Mutating a nanobody against an ASCH domain protein

The target is an ASCH domain-containing protein from Alphaproteobacteria: MVPRLFPGIVAGRKTSTIRWREGPIVPGLLRYVCDGDPALRTIVRVIRVTTMLLRAAAAFLGRAADWPDAVLLDGMREHYPAITLDDAVEIVEHLTPMETEAQQHEPSTVS

The starting nanobody, numbered sequentially rather than by an antibody scheme: QVQLQESGGGLVQPGGSLRLSCAASGTISSLYAMGWYRQAPGKERELVASILPGGIINYAESVEGRFTISRDNVKNTLYLQMNSLKPEDTAMYYCRDEKYDSWGQGTQVTVSS

Computed backbone of the complex, before any changes:
Amino acid sequence: MVPRLFPGIVAGRKTSTIRWREGPIVPGLLRYVCDGDPALRTIVRVIRVTTMLLRAAAAFLGRAADWPDAVLLDGMREHYPAITLDDAVEIVEHLTPMETEAQQHEPSTVS
Amino acid sequence: QVQLQESGGGLVQPGGSLRLSCAASGTISSLYAMGWYRQAPGKERELVASILPGGIINYAESVEGRFTISRDNVKNTLYLQMNSLKPEDTAMYYCRDEKYDSWGQGTQVTVSS
């Protein structure tokens, strides 16, 4: 994971990621590692993976007001220069690191 | 193009351990995902564990805490360490290289008393 995005994952501000052609992810544990510093890592629980066209991602994530097509596309092209709005992407939704840790220490009943 | 060959399967008692290996005929790359899948009779093939670009590792809920995926780039080999095996883990296990969309022939794991 690039260093720019890692703090948001650790702090629990970012609980989804949009991935294109990076291989399969399924619900379960996922370990992020910060590029350039392997001691910086965090574990999150993936709860859902949904495939859709990139143009649908902002509405799906409740970010349509913040991410008009041009903003979404420019952001994605920082990592995927060739991506278009008509490309299929995977939306990976996960718990925060804190929520993940709490769930691993308690049997499935949390309120 | 790469050819993949799995090994290390067998018959084991519940609670036992096995280590699967997937030997690649060419250099494997950390720029592409590799993974282990399994298929039980009458069921769809499912992802068990993967190593993705950027050092990301993902485990399916059914195996978390029990299985460990790793890769040896010198030996061009992907591994799956399977501990605390259960009868539900009985399946044919396949290795996949996402760069070449390649599968191995599979290795059978049977967990039975």
């Amino acid at each position: 994971m690039v260093p720019r995005l890692f703090p948001g994952i650790v702090a629990g501000r970012k609980t989804s990621t949009i991935r294109w052609r990076e291989g399969p992810i399924v619900p379960g544990l996922l370990r992020y590692v910060c590029d350039g510093d392997p001691a910086l890592r965090t574990i999150v629980r993936v709860i859902r993976v949904t495939t859709m066209l990139l143009r649908a991602a902002a509405a799906f994530l409740g970010r349509a007001a913040d991410w008009p097509d041009a903003v979404l596309l420019d952001g994605m092209r920082e990592h995927y220069p060739a991506i278009t709005l008509d490309d299929a992407v995977e939306i990976v939704e996960h718990l925060t690191p804190m929520e993940t840790e709490a769930q691993q220490h308690e049997p499935s009943t949390v309120s | 193009q790469v050819q993949l060959q799995e090994s290390g399967g067998g018959l084991v008692q519940p609670g036992g351990s096995l280590r699967l290996s997937c030997a690649a005929s060419g250099t494997i790359s950390s720029l592409y995902a590799m993974g282990w899948y399994r298929q039980a009779p009458g069921k769809e093939r499912e992802l068990v564990a993967s190593i993705l670009p950027g050092g990301i590792i993902n485990y399916a809920e059914s195996v978390e805490g029990r299985f460990t995926i790793s890769r040896d780039n010198v030996k061009n080999t992907l591994y799956l360490q399977m501990n605390s095996l259960k009868p539900e883990d009985t399946a044919m296990y396949y290795c996949r290289d996402e760069k070449y969309d390649s599968w191995g022939q599979g290795t059978q794991v049977t967990v039975s008393s």

All structures and binding effects here are model predictions, not experimental findings.

1. Problem: The binder's Gly54, in CDR2, forms a backbone-to-backbone hydrogen bond with target Met1. Would one anticipate G54S to bind less well than the starting design, our first template? Solution: No, comparable binding is predicted. Ser54 hydrogen-bonds to target Arg19 and Glu22, but the Met1 bond and contacts with target Gly23 and Pro24 disappear, so gains and losses may cancel. The template stays.

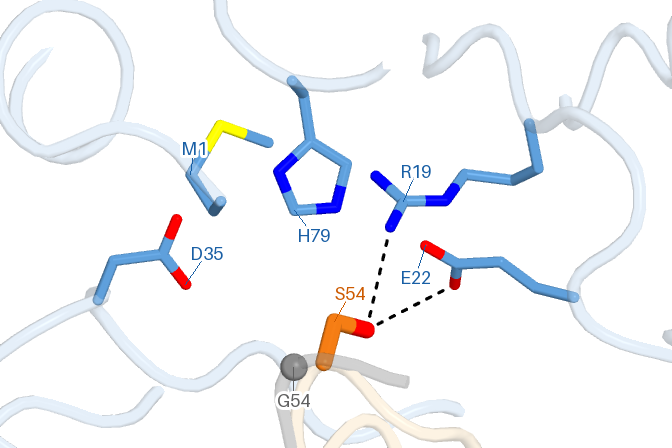
G54S near target Met1, Arg19 and Glu22, with the old side chain gray, the new one orange and target residues blue. Only one of the repeated predictions is pictured each time, with dashes for its possible hydrogen bonds; the description keeps to bonds found in a majority of the models.

2. Problem: In CDR2, Ser50 hydrogen-bonds to the backbone of target Pro24, Pro53 grazes target Glu22, and Ile57 lies against target Arg31, pairing backbones with it. What happens with S50G/P53Y/I57W? Solution: Binding probably improves, and this becomes the template. Gly50 and Tyr53 make no lasting contact, while Trp57 keeps the backbone bond and covers target Leu29, Leu30, Arg31 and Ile43. That broader coverage may help, though no mutation is tested alone.

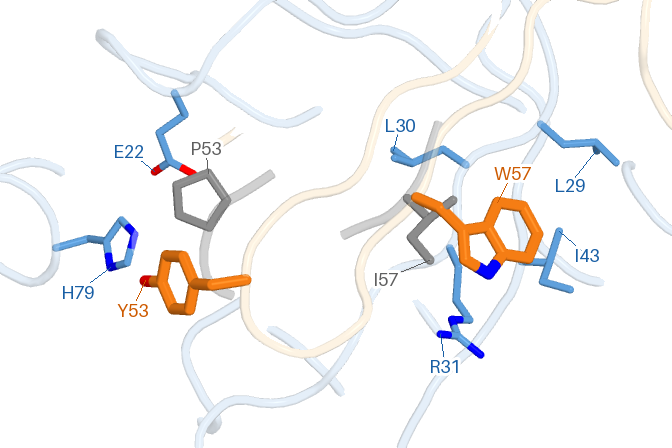
I57W and P53Y with target Glu22, Leu29, Arg31 and Ile43.

3. Problem: Ile56 brushes target Leu30, Arg31 and Val33. Asn58 rests on target Ile25 and hydrogen-bonds to the Val26 and Leu29 backbones, while CDR3's Glu98 contacts target Gly23 and Pro24. Does I56Y/N58H/E98M strengthen, weaken or preserve binding? Solution: It weakens it greatly, by this estimate, and no reliable pose emerges. Losing Asn58's bonds is one possible cause among three changes.

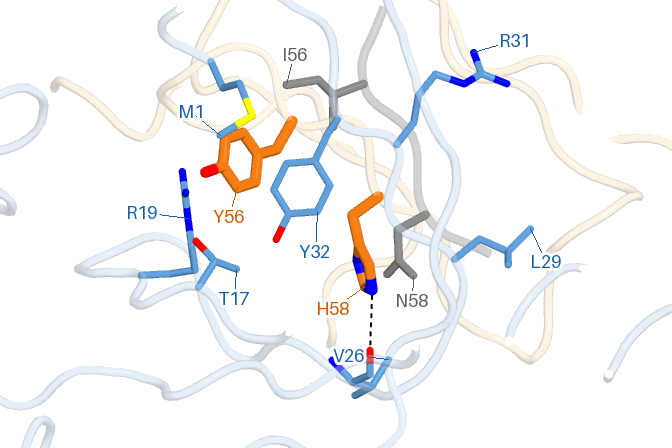
N58H and I56Y with target Val26, Leu29, Arg31 and Tyr32.

4. Problem: N58R replaces only that doubly hydrogen-bonded asparagine. Determine whether the variant retains, exceeds or falls short of the template's binding. Solution: It is predicted to fall far short. Arg58 reaches target Leu30 and the Pro24 backbone instead, the pose shifts, and framework Leu47 leaves target Pro24 and Val26. Arginine seems too long to reproduce the short amide's bonds.

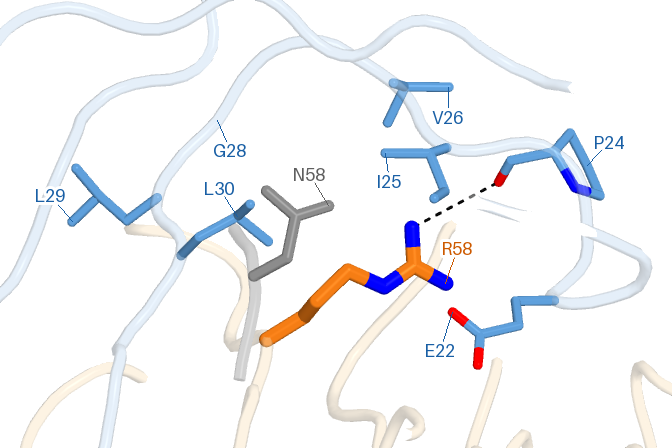
N58R with target Pro24, Ile25, Val26, Leu29 and Leu30.

5. Problem: Ile56, Trp57 and Asn58 run along the target strand around Leu29 to Arg31. If we introduce I56Q/W57K/N58V, should we expect improvement? Solution: No, expect a steep decline, with no dependable pose. Valine's side chain cannot hydrogen-bond, and lysine may repel target Arg31, but these effects cannot be separated.

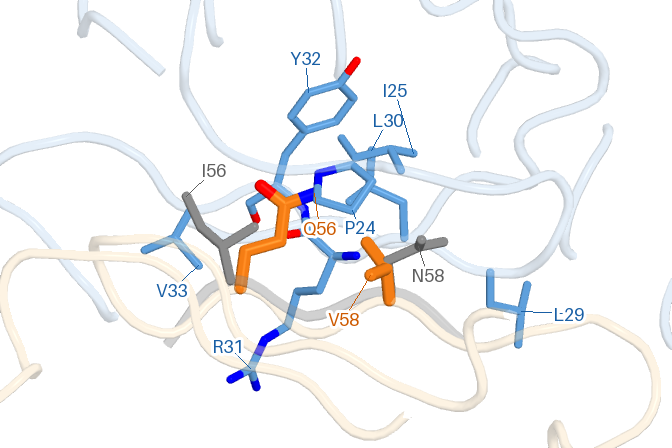
N58V and I56Q overlaid on the template's pose, near target Ile25, Leu30 and Tyr32.

6. Problem: Tyr53 has no stable partner, Gly55's backbone hydrogen-bonds to target Arg31, and Asn58 holds the backbones of target Val26 and Leu29. After Y53W/G55R/N58D, how well does the nanobody bind? Solution: Probably far less well, and the model cannot place it with confidence. Aspartate matches asparagine's size but lacks its hydrogen-bond donor, which may matter, as may the other two mutations.

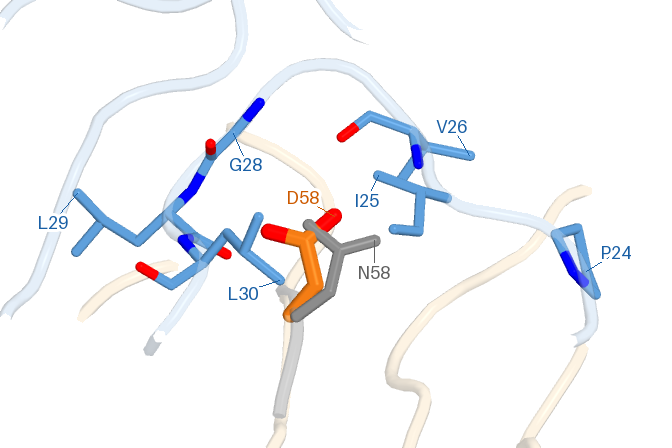
N58D overlaid on the template's pose, near target Ile25, Val26 and Leu29.

7. Problem: G55Y alone puts an aromatic ring on the CDR2 glycine bonded to target Arg31. Would one anticipate a drop in predicted binding? Solution: Yes, the model predicts much weaker binding, without a trustworthy pose. The loop may need glycine's small size or its access to unusual backbone angles.

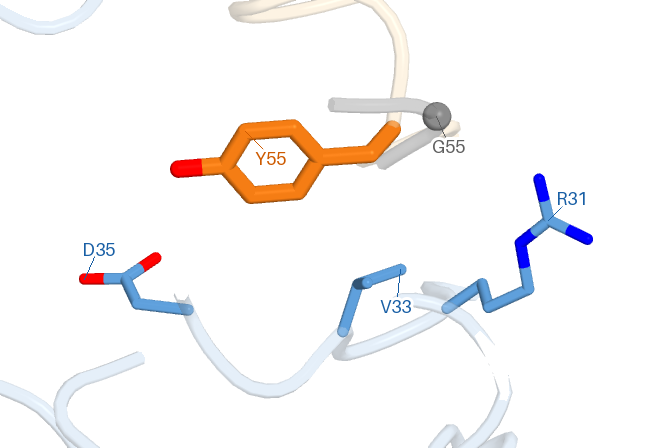
G55Y overlaid on the template's pose, near target Arg31, Val33 and Asp35.

8. Problem: Trp57 spreads over target Leu29, Leu30, Arg31 and Ile43. What happens to binding with W57E? Solution: It probably improves, giving a new template. Glu57 keeps the backbone bond and packing with Arg31 and adds a salt bridge to it, while Tyr53's backbone gains bonds to target Arg19 and Glu22. Matching Arg31's charge appears to be worth more than broad hydrophobic coverage.

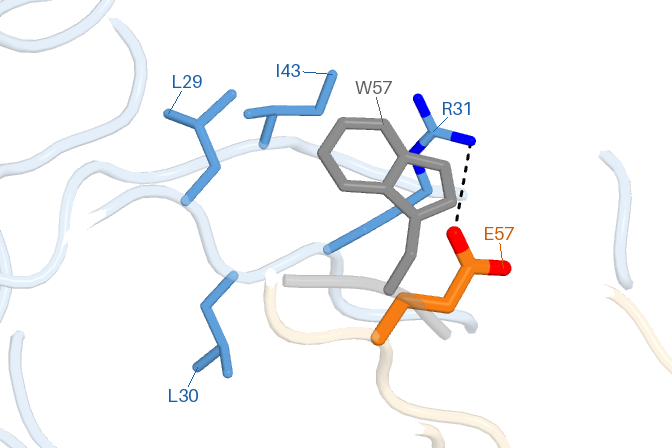
W57E with target Leu29, Leu30, Arg31 and Ile43.

9. Problem: Ala33, in CDR1, sits against target Glu22. What is your best estimate of the effect of A33S? Solution: It preserves binding, by this estimate, and the template is unchanged. Ser33 makes the same contact, and its hydroxyl gains no bond to the target. Two framework contacts lapse at little apparent cost.

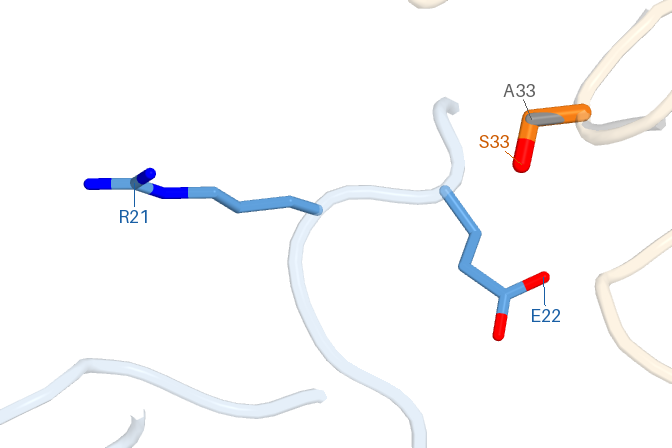
A33S with target Arg21 and Glu22.

10. Problem: In the current template, Gly54 only skims target Met1, Val33 and Asp35. Determine whether G54D retains, exceeds or falls short of the template's binding. Solution: It is predicted to exceed it and becomes the template. Asp54 lies against Met1, pairs backbones with it and forms a salt bridge with target Arg19. These gains presumably outweigh the nearby like charge of target Glu22.

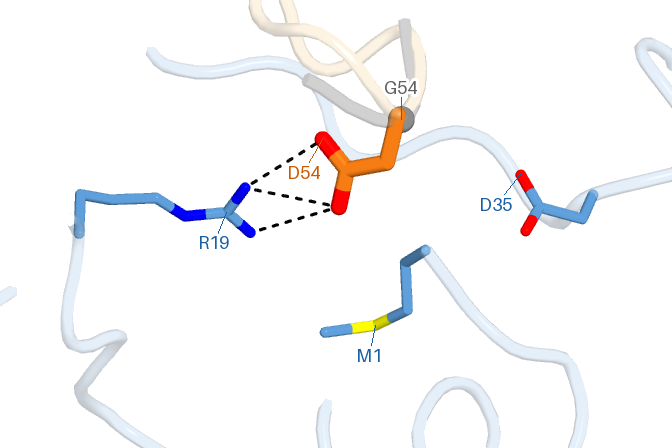
G54D with target Met1, Arg19 and Asp35.

11. Problem: Ile56 now nestles against target Leu30 and Tyr32. If we introduce I56W, should we expect improvement? Solution: No, expect a large decline, with no credible pose. The site suits a hydrophobic side chain but probably lacks room for an indole ring.

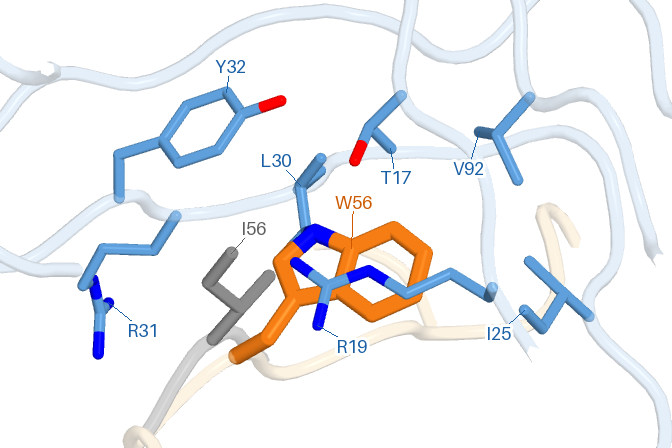
I56W with target Ile25, Leu30 and Tyr32.

12. Problem: Gly55 lightly touches target Arg31 and Val33, Tyr59 pairs backbones with target Leu29, and Glu98 meets target Glu22 and Gly23. After G55E/Y59F/E98D, how well does the nanobody bind? Solution: Probably far less well. Glu55 and Phe59 keep the old contacts, Asp98 hydrogen-bonds to Gly23's backbone, and Leu52 loses target Ile25. These modest changes hardly explain the drop, though replacing Gly55 is again suspect.

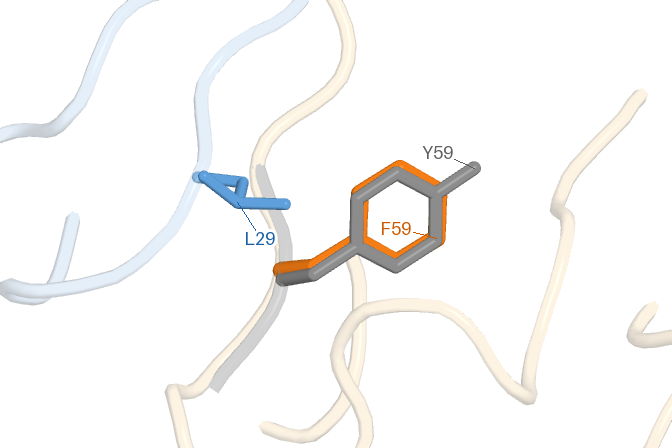
Y59F with target Leu29.

13. Problem: Asp54 engages target Met1 and Arg19, and D54E lengthens it by one carbon. Would one anticipate lower predicted binding than the template's? Solution: Yes, weaker binding is predicted. Glu54 keeps the salt bridge and reaches target His79, but its bond to Met1 is no longer backbone-to-backbone, its charge approaches target Asp35, and Leu52 leaves Arg19. Reach seems to matter as well as charge.

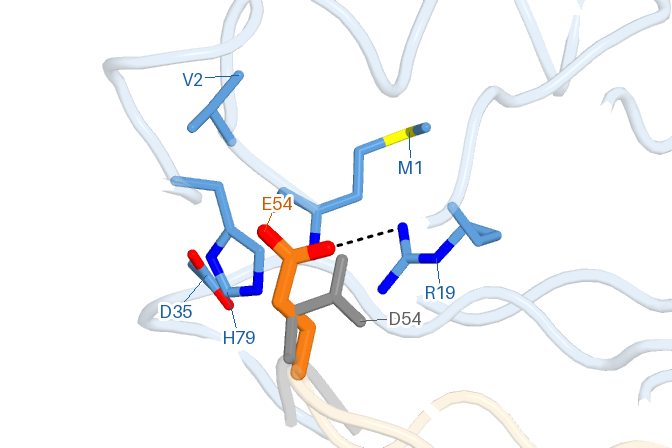
D54E with target Met1, Arg19, Asp35 and His79.

14. Problem: Glu57, Asn58 and Tyr59 hydrogen-bond to the target's backbone at Arg31, Val26 and Leu29. What happens with E57Q/N58V/Y59F? Solution: Binding probably deteriorates sharply, and the pose becomes uncertain. Removing both the charge facing Arg31 and the amide of Asn58 is a plausible cause, though their shares are unknown.

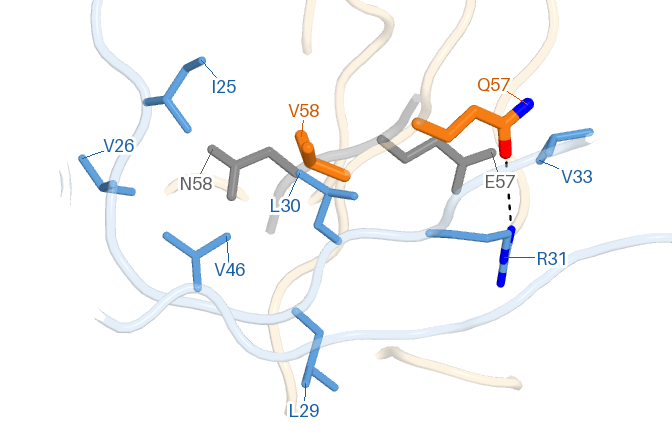
E57Q and N58V with target Ile25, Val26, Leu29 and Arg31.

15. Problem: Ala33 touches target Glu22, Tyr53 now contacts target Glu22, His79 and Tyr80, and Glu57 forms its salt bridge with target Arg31. Does A33Y/Y53K/E57Y strengthen, weaken or preserve binding? Solution: It weakens it greatly, by this estimate. Tyr33 still meets Glu22, but Lys53 finds no lasting partner and Tyr57 keeps only the backbone bond. Either loss could contribute.

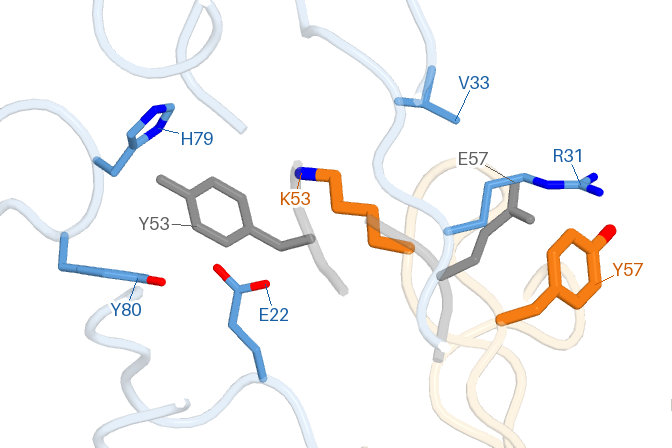
E57Y and Y53K with target Glu22, Arg31, His79 and Tyr80.

16. Problem: Tyr53 lies against target Glu22 and Tyr80, and hydrogen-bonds to Glu22 and His79. Determine whether Y53P, which restores the starting residue, retains, exceeds or falls short of the template's binding. Solution: It is predicted to fall far short. Pro53 merely rests on Glu22, and Tyr37, Leu52 and Glu98 each lose a contact. Proline has no aromatic ring, hydroxyl or backbone NH, features this template seems to rely on.

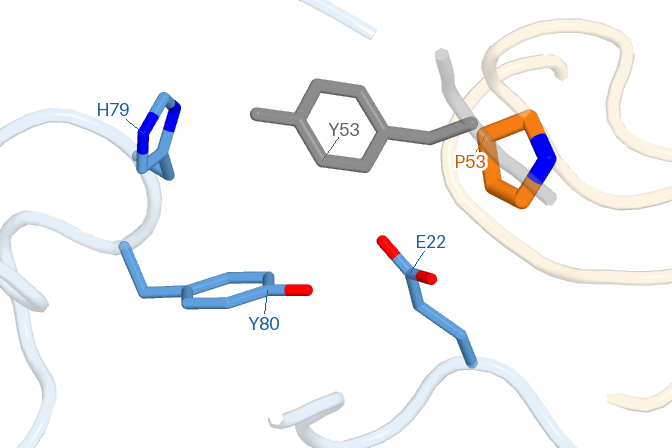
Y53P with target Glu22, His79 and Tyr80.

17. Problem: Leu52 contacts target Arg19, Glu22 and Ile25, Asp54 engages target Met1 and Arg19, and Glu98 touches target Glu22 and Gly23. If we introduce L52Y/D54Y/E98K, should we expect improvement? Solution: No, expect a decline. Tyr52 and Tyr54 add bonds to the backbones of target Pro24 and His79, but the Arg19 salt bridge disappears and Lys98 hardly reaches the target. The new bonds may not repay those losses.

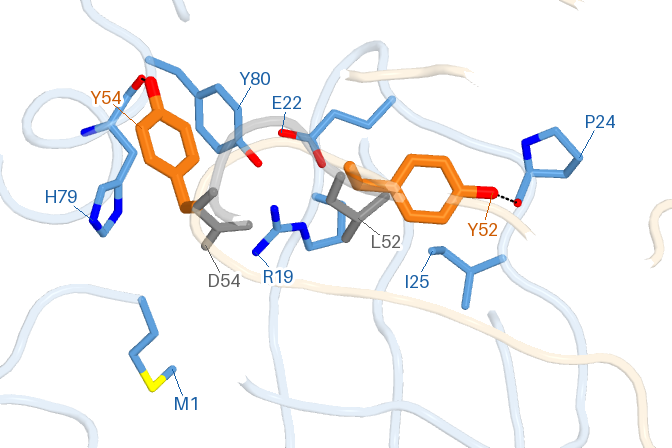
D54Y and L52Y with target Met1, Arg19, Pro24 and His79.

The best design is variant 10, which carries S50G/P53Y/G54D/I57E relative to the start. It is predicted to bind far better than the starting nanobody, with a confidently modelled interface: QVQLQESGGGLVQPGGSLRLSCAASGTISSLYAMGWYRQAPGKERELVAGILYDGIENYAESVEGRFTISRDNVKNTLYLQMNSLKPEDTAMYYCRDEKYDSWGQGTQVTVSS

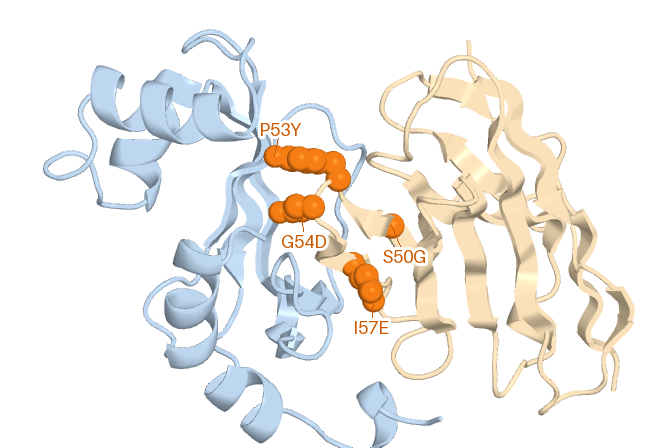
The final complex, with the target pale blue, the binder pale orange and side chains that differ from the start as orange spheres.

The predictions favor an interface carried by CDR2, with positions 57 and 59 pairing backbones with target Arg31 and Leu29. They favor a short acid at 54 for target Arg19, glutamate at 57 for Arg31, and tyrosine at 53 against target Glu22, His79 and Tyr80. Position 56 suits a medium-sized hydrophobic side chain beside target Leu30 and Tyr32, and position 58 suits asparagine, bonded to the backbones of target Val26 and Leu29. Leu52, Ala33, Glu98 and framework Tyr37 and Leu47 supply surrounding packing, while Glu64 forms a salt bridge with target Arg45.

The predictions disfavor tryptophan at 56, a longer acid at 54 and proline at 53 in this template. Every variant that replaces Gly55 or Asn58 is predicted to bind far worse, although only G55Y and N58R test those positions alone.